Researcher: The target is a TonB C-terminal domain-containing protein from Bacteroidota.

Target sequence: MIKKGILFVSILTMIISSPVNLDAQCKQFAKKSCKTGLTPYQHDGNYHAALLIEGEEAELYKTFYSDTDYRVGVCGANNLAYIEFKVIDSNGKVLYDNKLHDYEWKWDFILESSQQLKILVKVPVPSGQVEEPKEGCVAIMFGFRDS

Starting minibinder: QVEYYLSILGKVAPDGPESPEEELEEIRRALEELERIVRFAPEKFKKLREQLEILEQSKTPEEYAAKRHELRKSAATLRRALAQ

Co-folded model of the target and the binder:
């Protein structure tokens, strides 16, 4: 009786004591909290997510093809201030800066020519004094549809 | 100048760095430049240098990511101190 109970507890302890992969947590965040915002765009199957600390930047390069309708969205955990992002073309021109659009989390676009774009994300530091920098998951989500 | 080097310490590639060796060199240079410019926080720079040494000795991508995160936390604290 007691030996069987100890065995079950040991098994459960090993399972729950397994280290949680921070990358897996933020990809789960993207799946649970961000993916539905892509509708009606079809998700591209990638979860570009990371745990970011206030003041940090993330960048991602991705090739986009002409004549496809794309959605890009940047989604952050609720404990972070509104996430900033820019979409920058291969010539360095800023195509979209969400700060100029009331911190909108997504942008829809069609390119005239295929090119690599840079998605630059920044977690703002809130004004005022805080004791410790906050951190939370941030995801860059991509969707497409036929135009 | 200080913001540029701070951004290097906290730069994140969501899919991981393409070259950890190049990232480590970039971090090393940024720390050297920040320490040269910012002279009032020697203990914070000692901690950052020690964290970089540990990061350089990482054996797996998972260990690298964990140690990179610890260095990022220390850099974020430094960023906050410099903003005041």
């Amino acid at each position: 009786m007691i030996k069987k109970g100890i065995l079950f507890v040991s098994i459960l302890t090993m399972i729950i004591s397994s280290p949680v992969n921070l990358d897996a947590q933020c990809k789960q965040f993207a799946k649970k909290s961000c993916k539905t915002g892509l509708t009606p765009y079809q998700h591209d199957g990638n979860y570009h997510a990371a745990l970011l600390i206030e003041g940090e930047e993330a960048e991602l390069y991705k090739t986009f093809y002409s004549d496809t309708d794309y959605r890009v969205g940047v989604c952050g955990a609720n404990n972070l201030a509104y996430i900033e992002f820019k979409v920058i073309d291969s010539n360095g021109k800023v195509l979209y800066d969400n700060k100029l659009h009331d911190y909108e989390w997504k942008w829809d676009f069609i390119l005239e020519s295929s090119q690599q774009l840079k998605i630059l994300v920044k977690v703002p530091v809130p004004s005022g004094q805080v004791e410790e920098p906050k951190e939370g998951c941030v995801a860059i989500m991509f969707g497409f549809r036929d135009s | 100048q200080v913001e540029y080097y701070l951004s290097i310490l906290g730069k994140v590639a969501p899919d991981g760095p393409e070259s950890p060796e190049e990232e480590l060199e970039e971090i090393r240079r940024a720390l050297e430049e920040l320490e040269r410019i910012v002279r009032f926080a020697p203990e914070k720079f000692k901690k950052l240098r020690e964290q970089l040494e540990i990061l350089e000795q990482s054996k797996t991508p998972e260990e690298y990511a964990a140690k990179r995160h610890e260095l990022r936390k220390s850099a974020a604290t430094l960023r906050r101190a410099l903003a005041q």

Modeller: All structures and binding effects here are predictions from modelled interfaces, not measurements.

Researcher: What does A76I do in the binder's fourth helix?

Modeller: It is predicted to bind far worse and is dropped. The alanine rests against target P133, whereas the isoleucine candidate finds no reliable placement. A branched side chain probably needs more room than this spot offers.

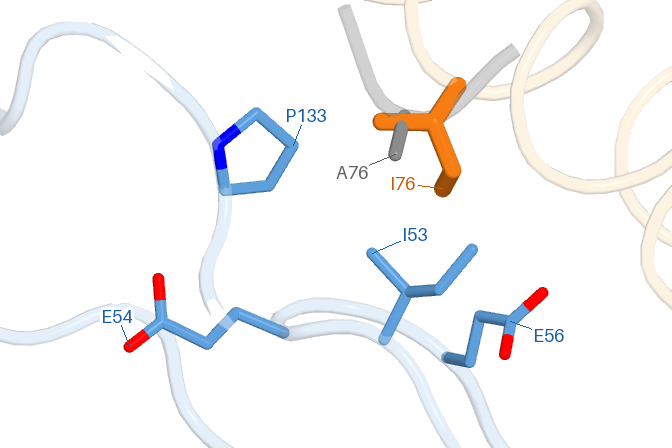
Binder edit A76I near target I53, E54, E56 and P133, with the old side chain gray, the new one orange and target residues blue. Here and below, any dashes link polar atoms that lie close in one sampled model; the text counts only contacts that most of the models share.

Researcher: And R80T, a turn further along?

Modeller: That candidate is predicted to bind better and becomes the best design so far. Arginine forms a salt bridge with target E54 and lies against V130 and P133, while threonine only grazes E131 and P133. The contacts don't explain the gain.

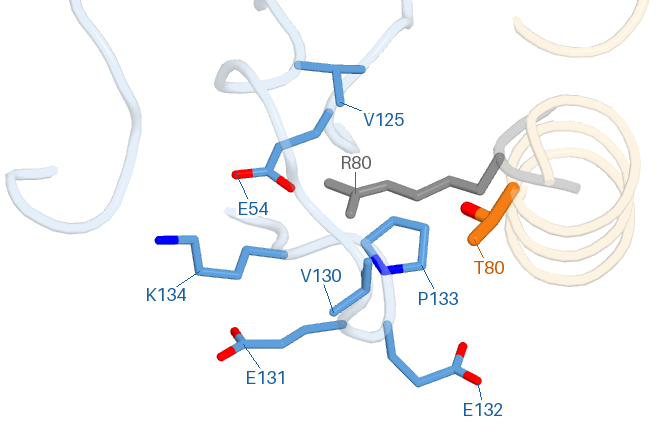
R80T beside target E54, V130, E131 and P133.

Researcher: What about A83L, near that helix's end?

Modeller: Predicted binding is essentially unchanged, so alanine stays. Neither residue makes lasting contact with the target.

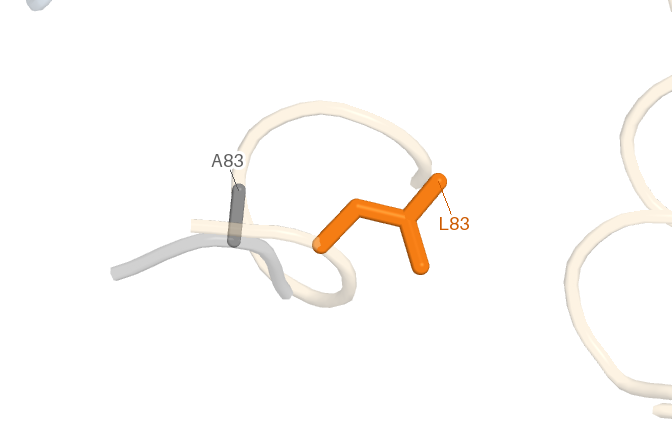
A83L, with no target residue close enough to draw.

Researcher: How does V12A, A13R, R72Q and A76V fare as a set?

Modeller: It is predicted to bind far worse, with no dependable pose. In the best design so far, V12 on the binder's strand touches target L52 and A58 and pairs its backbone with E57 and E59, which binder A13 skims. In the fourth helix, R72 forms a salt bridge with target E56 and a hydrogen bond to L51's backbone. Shrinking V12, neutralizing R72 or enlarging A76 could each hurt.

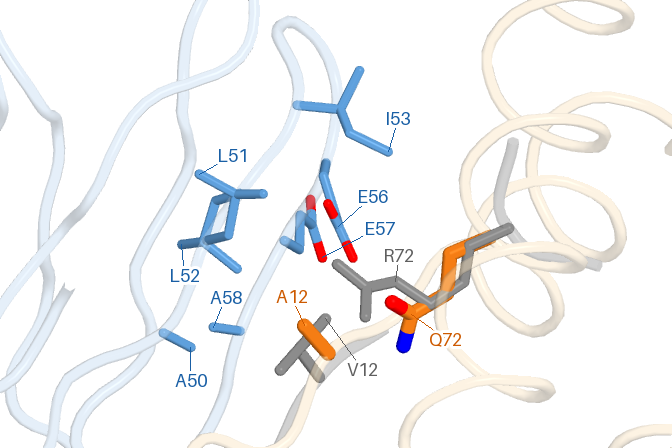
V12A and R72Q among target L51, L52, E56, E57 and A58.

Researcher: What happens with G10A, P14F, D15E and T80R?

Modeller: Together they are predicted to bind worse. Alanine at binder position 10, in the first helix, leans on target E56. In the loop after the strand, phenylalanine keeps proline's contacts with target H48 and A58 and adds A49, A50 and I140, but glutamate trades aspartate's hydrogen bond to H48 for contact with L60. R80 regains its salt bridge to target E54. Since threonine fares better there, that reversal may contribute.

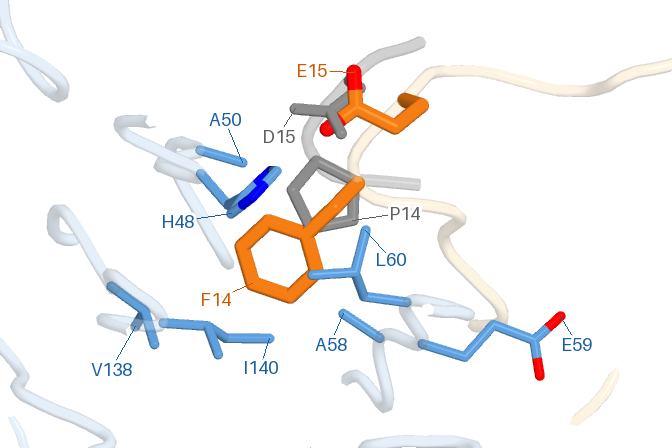
P14F and D15E near target H48, A50, A58, L60 and I140.

Researcher: And G10R with E62R?

Modeller: The pair is predicted to bind far worse. R10 hydrogen-bonds to the backbone of target E54 and touches E56, and R62 in the fourth helix meets target N21 where glutamate brushes V20. Meanwhile binder A76 loses target P133, suggesting that the helix shifts.

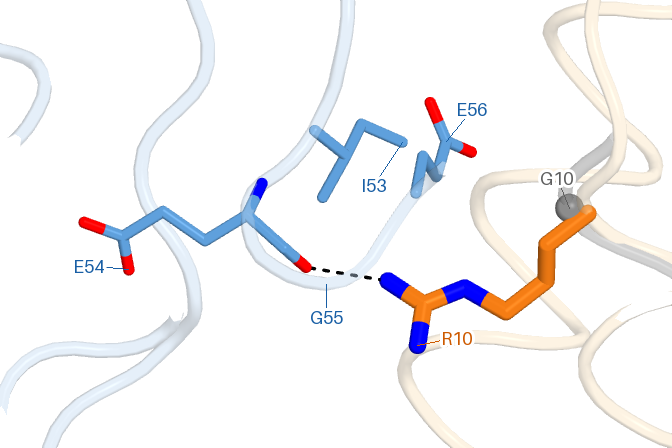
G10R beside target E54, G55 and E56.

Researcher: What comes of E62L, H69M, R72E and Q84H?

Modeller: This candidate is predicted to bind far worse, and its position is uncertain. The original H69, in the fourth helix, sits against target L22, L51 and I53 and hydrogen-bonds to E135, a bond methionine is poorly suited to replace. R72E would put a negative charge facing target E56. Either seems a likelier cause than the edits at binder E62 and terminal Q84, whose contacts are faint.

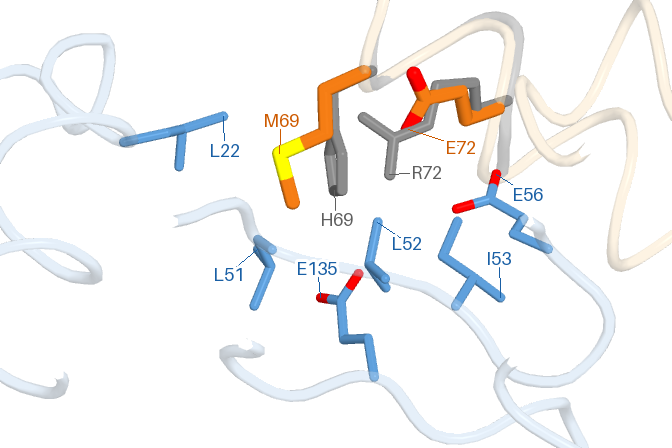
H69M and R72E overlaid on the earlier pose, near target L51, I53, E56 and E135.

Researcher: How about D15T, R72Y, A76F and Q84L?

Modeller: They are predicted to bind far worse, and no convincing complex emerges. Tyrosine cannot supply R72's salt bridge to target E56, phenylalanine may crowd P133, and threonine may miss D15's bond to H48. Their effects can't be separated.

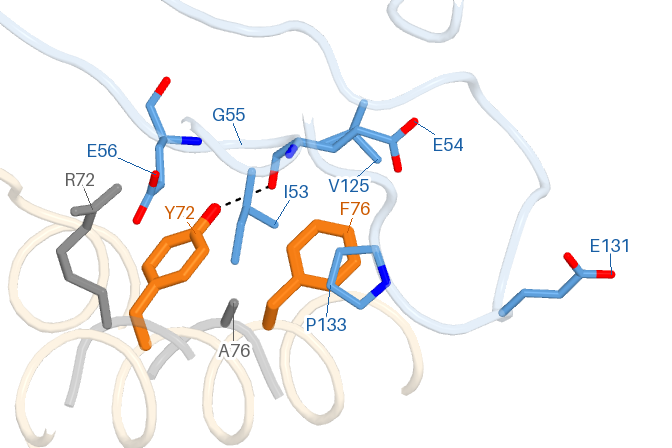
R72Y and A76F near target I53, E54, E56 and P133.

Researcher: And G10D, D15T, A66K and Q84R?

Modeller: The combination is predicted to bind far worse, without a trustworthy pose. Aspartate at position 10 would bring negative charge close to target E56 and E57, and D15's bond to target H48 is again at risk. Binder A66, in the fourth helix, has no steady contact to lose, and Q84 only skims target V130.

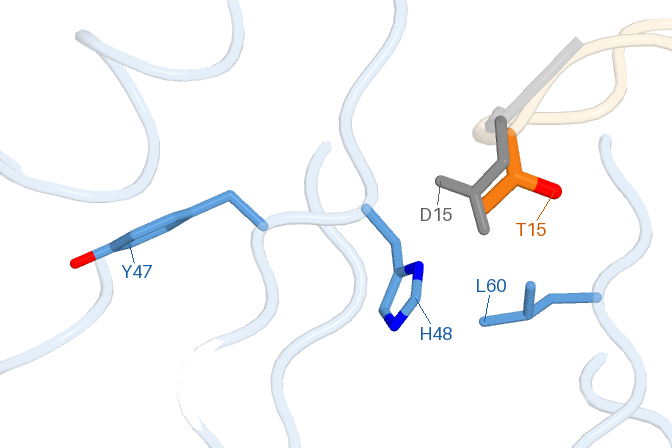
D15T overlaid on the earlier pose, beside target Y47, H48 and L60.

Researcher: What does G10Y with A13R give?

Modeller: A candidate predicted to bind far worse, which the model cannot place reliably. Both edits replace tiny residues that just reach target E56, E57 and E59. The extra bulk may disturb the backbone pairing of binder V12 between them.

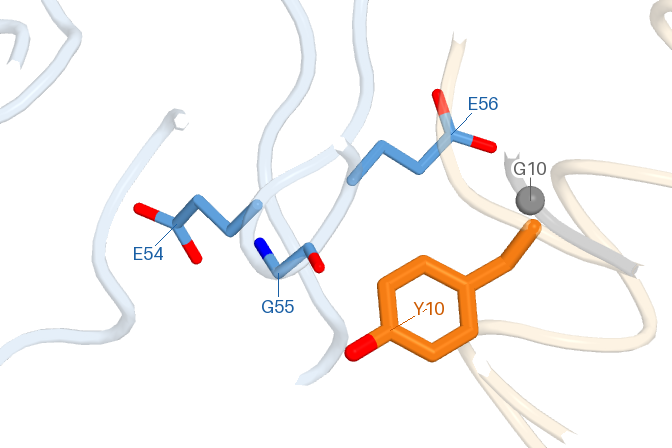
G10Y overlaid on the earlier pose, near target E54, G55 and E56.

Researcher: And G10N alone?

Modeller: It is predicted to bind worse, so the best design so far still carries only R80T. Asparagine touches and hydrogen-bonds to target E56, but binder R72 loses its close packing against that residue. In this setting, the two may compete.

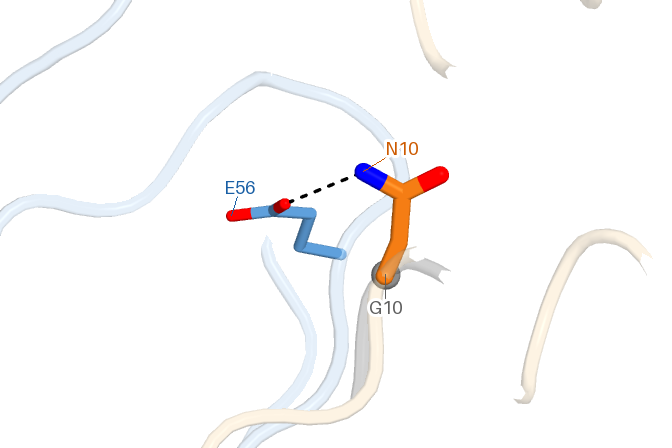
G10N beside target E56.

Researcher: What about A13L, P14A, D15Q and H69F?

Modeller: This set is predicted to bind far worse and settles into no clear pose. It alters the stretch facing target H48, A58 and E59, while phenylalanine cannot make H69's hydrogen bond to target E135. Weakening both regions together is a plausible explanation.

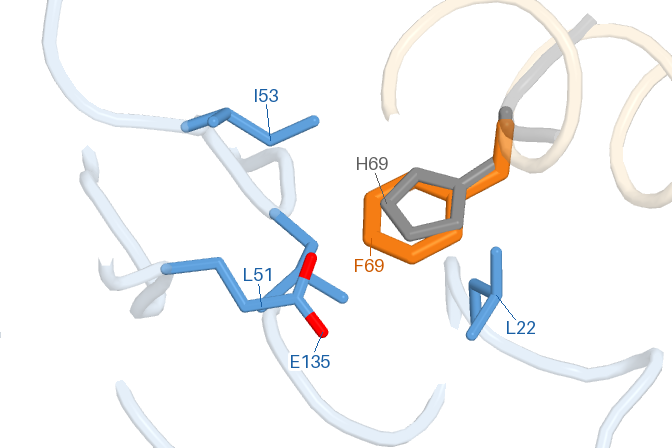
H69F overlaid on the earlier pose, among target L22, L51, I53 and E135.

Researcher: How do P14I and S58A fare?

Modeller: They are predicted to bind better, and both carry forward. Isoleucine keeps target H48, gives up A58, and reaches A49, A50, L60 and I140, a largely hydrophobic patch. Unlike proline, it has a backbone NH, and it gains a backbone hydrogen bond with target E59. Binder position 58, in a loop, has no lasting target contact either way, so P14I is the likelier contributor, though it isn't isolated.

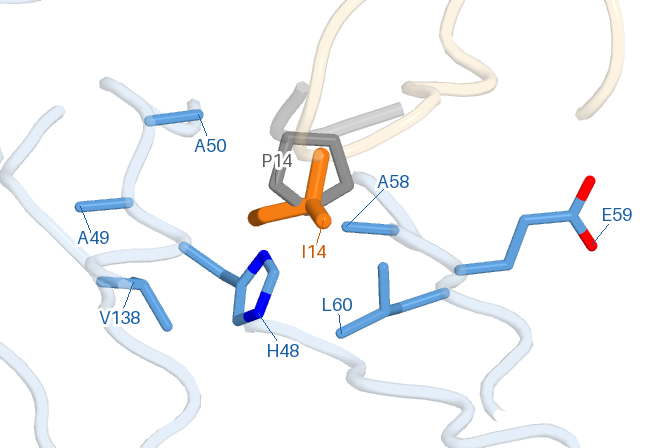
P14I near target H48, A49, A50, E59 and L60.

Researcher: What does A76R do?

Modeller: It is predicted to bind far worse. Arginine keeps the contact with target P133 and adds a hydrogen bond to E54's backbone, so the contacts alone don't explain it. As with isoleucine, size is the likely trouble.

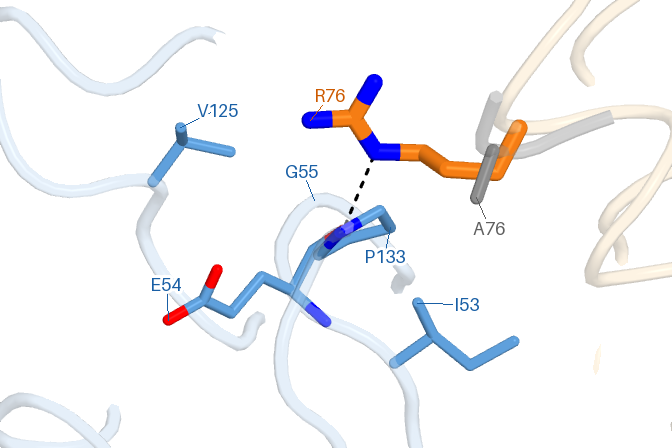
A76R among target I53, E54, G55 and P133.

Researcher: And I8T, G10N, K11H and T80Y?

Modeller: This candidate is predicted to bind better and takes over as the best design so far. Tyrosine hydrogen-bonds to target E54 and spreads across V125, E132 and P133, a surface threonine hardly reaches. On the strand, H11 hydrogen-bonds to target E59, which lysine only brushes. N10 bonds to target E56 and pairs its backbone with E57, while binder R79 gains a bond to the backbone of target G55. T8, in the first helix, makes no steady contact. Since G10N alone is unfavorable, its neighbors may help it fit, or the other edits may outweigh it.

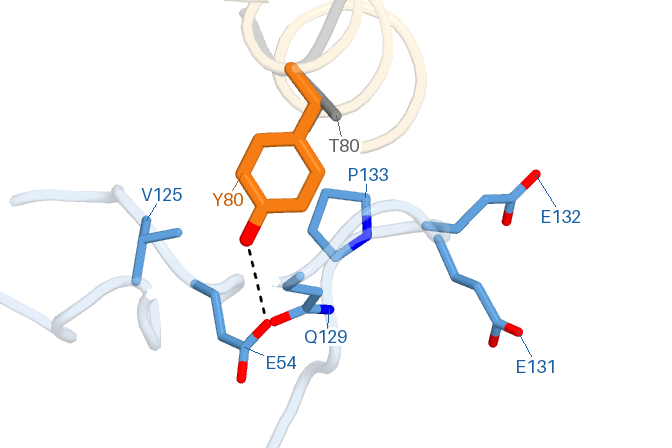
T80Y beside target E54, V125, E132 and P133.

Researcher: What about S7Q with K67R?

Modeller: The pair is predicted to bind worse. Q7, in the first helix, just grazes target E57, and position 67, in the fourth, stays clear. Elsewhere, binder N10 loses its backbone bond with target E57, R79 loses its bond to G55, and Y80 switches from E54 to V130's backbone. Peripheral edits can apparently unsettle the interface.

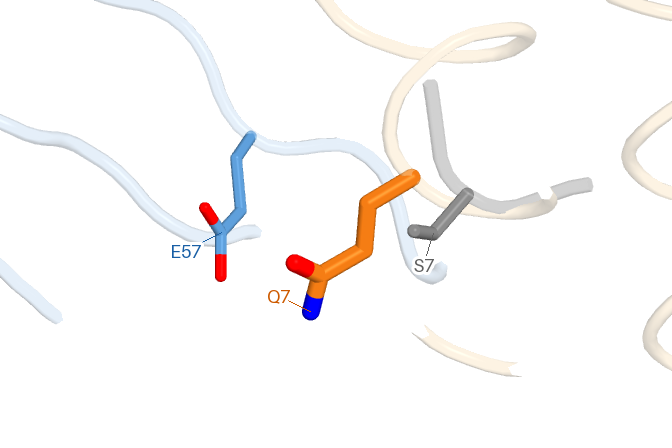
S7Q near target E57.

Researcher: And N10R, I14L, K73Y and Y80L?

Modeller: They are predicted to bind far worse. R10 trades the bonds to target E56 and E57 for one to E54's backbone, L14 no longer reaches L60, and L80 retains only P133. In the fourth helix, Y73 keeps lysine's contact with target I53 and adds P133 and a bond to E132. However, binder V12 and R79 lose their bonds to the backbones of target E57 and G55. The scattered losses probably outweigh the gains.

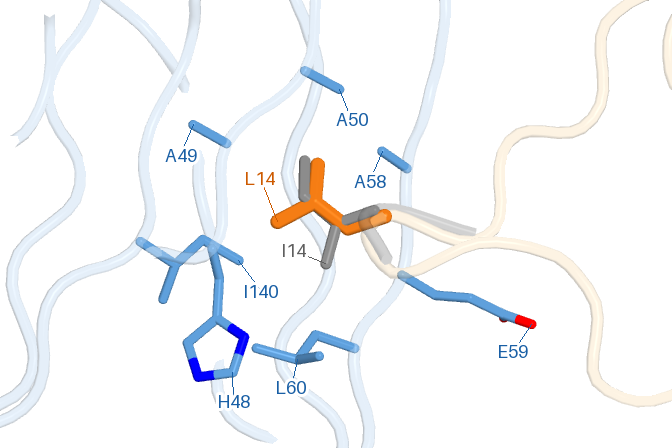
I14L near target H48, A49, A50, L60 and I140.

Researcher: Which design comes out best overall?

Modeller: The one carrying I8T, G10N, K11H, P14I, S58A and Y80 in place of the original arginine. It is predicted to bind far better than the start, with a confidently modelled interface.

Final sequence: QVEYYLSTLNHVAIDGPESPEEELEEIRRALEELERIVRFAPEKFKKLREQLEILEQAKTPEEYAAKRHELRKSAATLRYALAQ

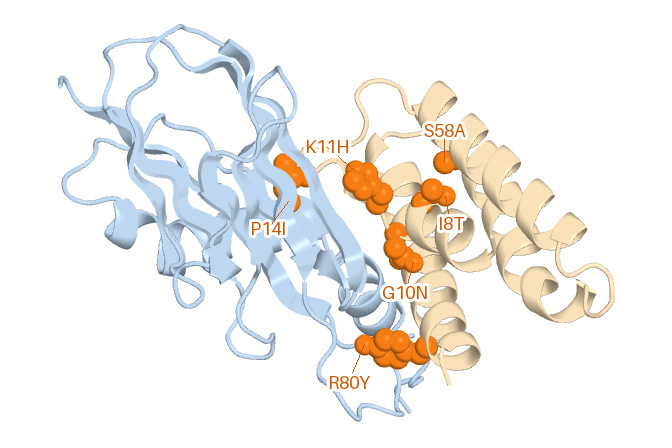
The final complex, with the target pale blue, the binder pale orange and side chains that differ from the start as orange spheres.

Researcher: What does this target want from a binder?

Modeller: The predictions favor backbone pairing with target E57 and E59, through binder N10, V12 and I14. Around it, they favor hydrophobic side chains at 12 and 14, and hydrogen-bonding ones at 11 for target E59 and at 15 for H48. In the fourth helix, they favor H69 against target L51, I53 and E135, a positive R72 facing E56, K73 against I53, a small A76 against P133, R79 bonding to G55, and a tyrosine at 80 that both covers P133 and bonds to E54. Many of these preferences rest on combined edits or on contacts alone.

The clearest thing to avoid is bulk at binder position 76. Large or acidic residues at 10, and replacements for D15, H69 or R72, also appear only in candidates predicted to bind worse. A new hydrogen bond or salt bridge seems worthwhile only when the surrounding contacts survive.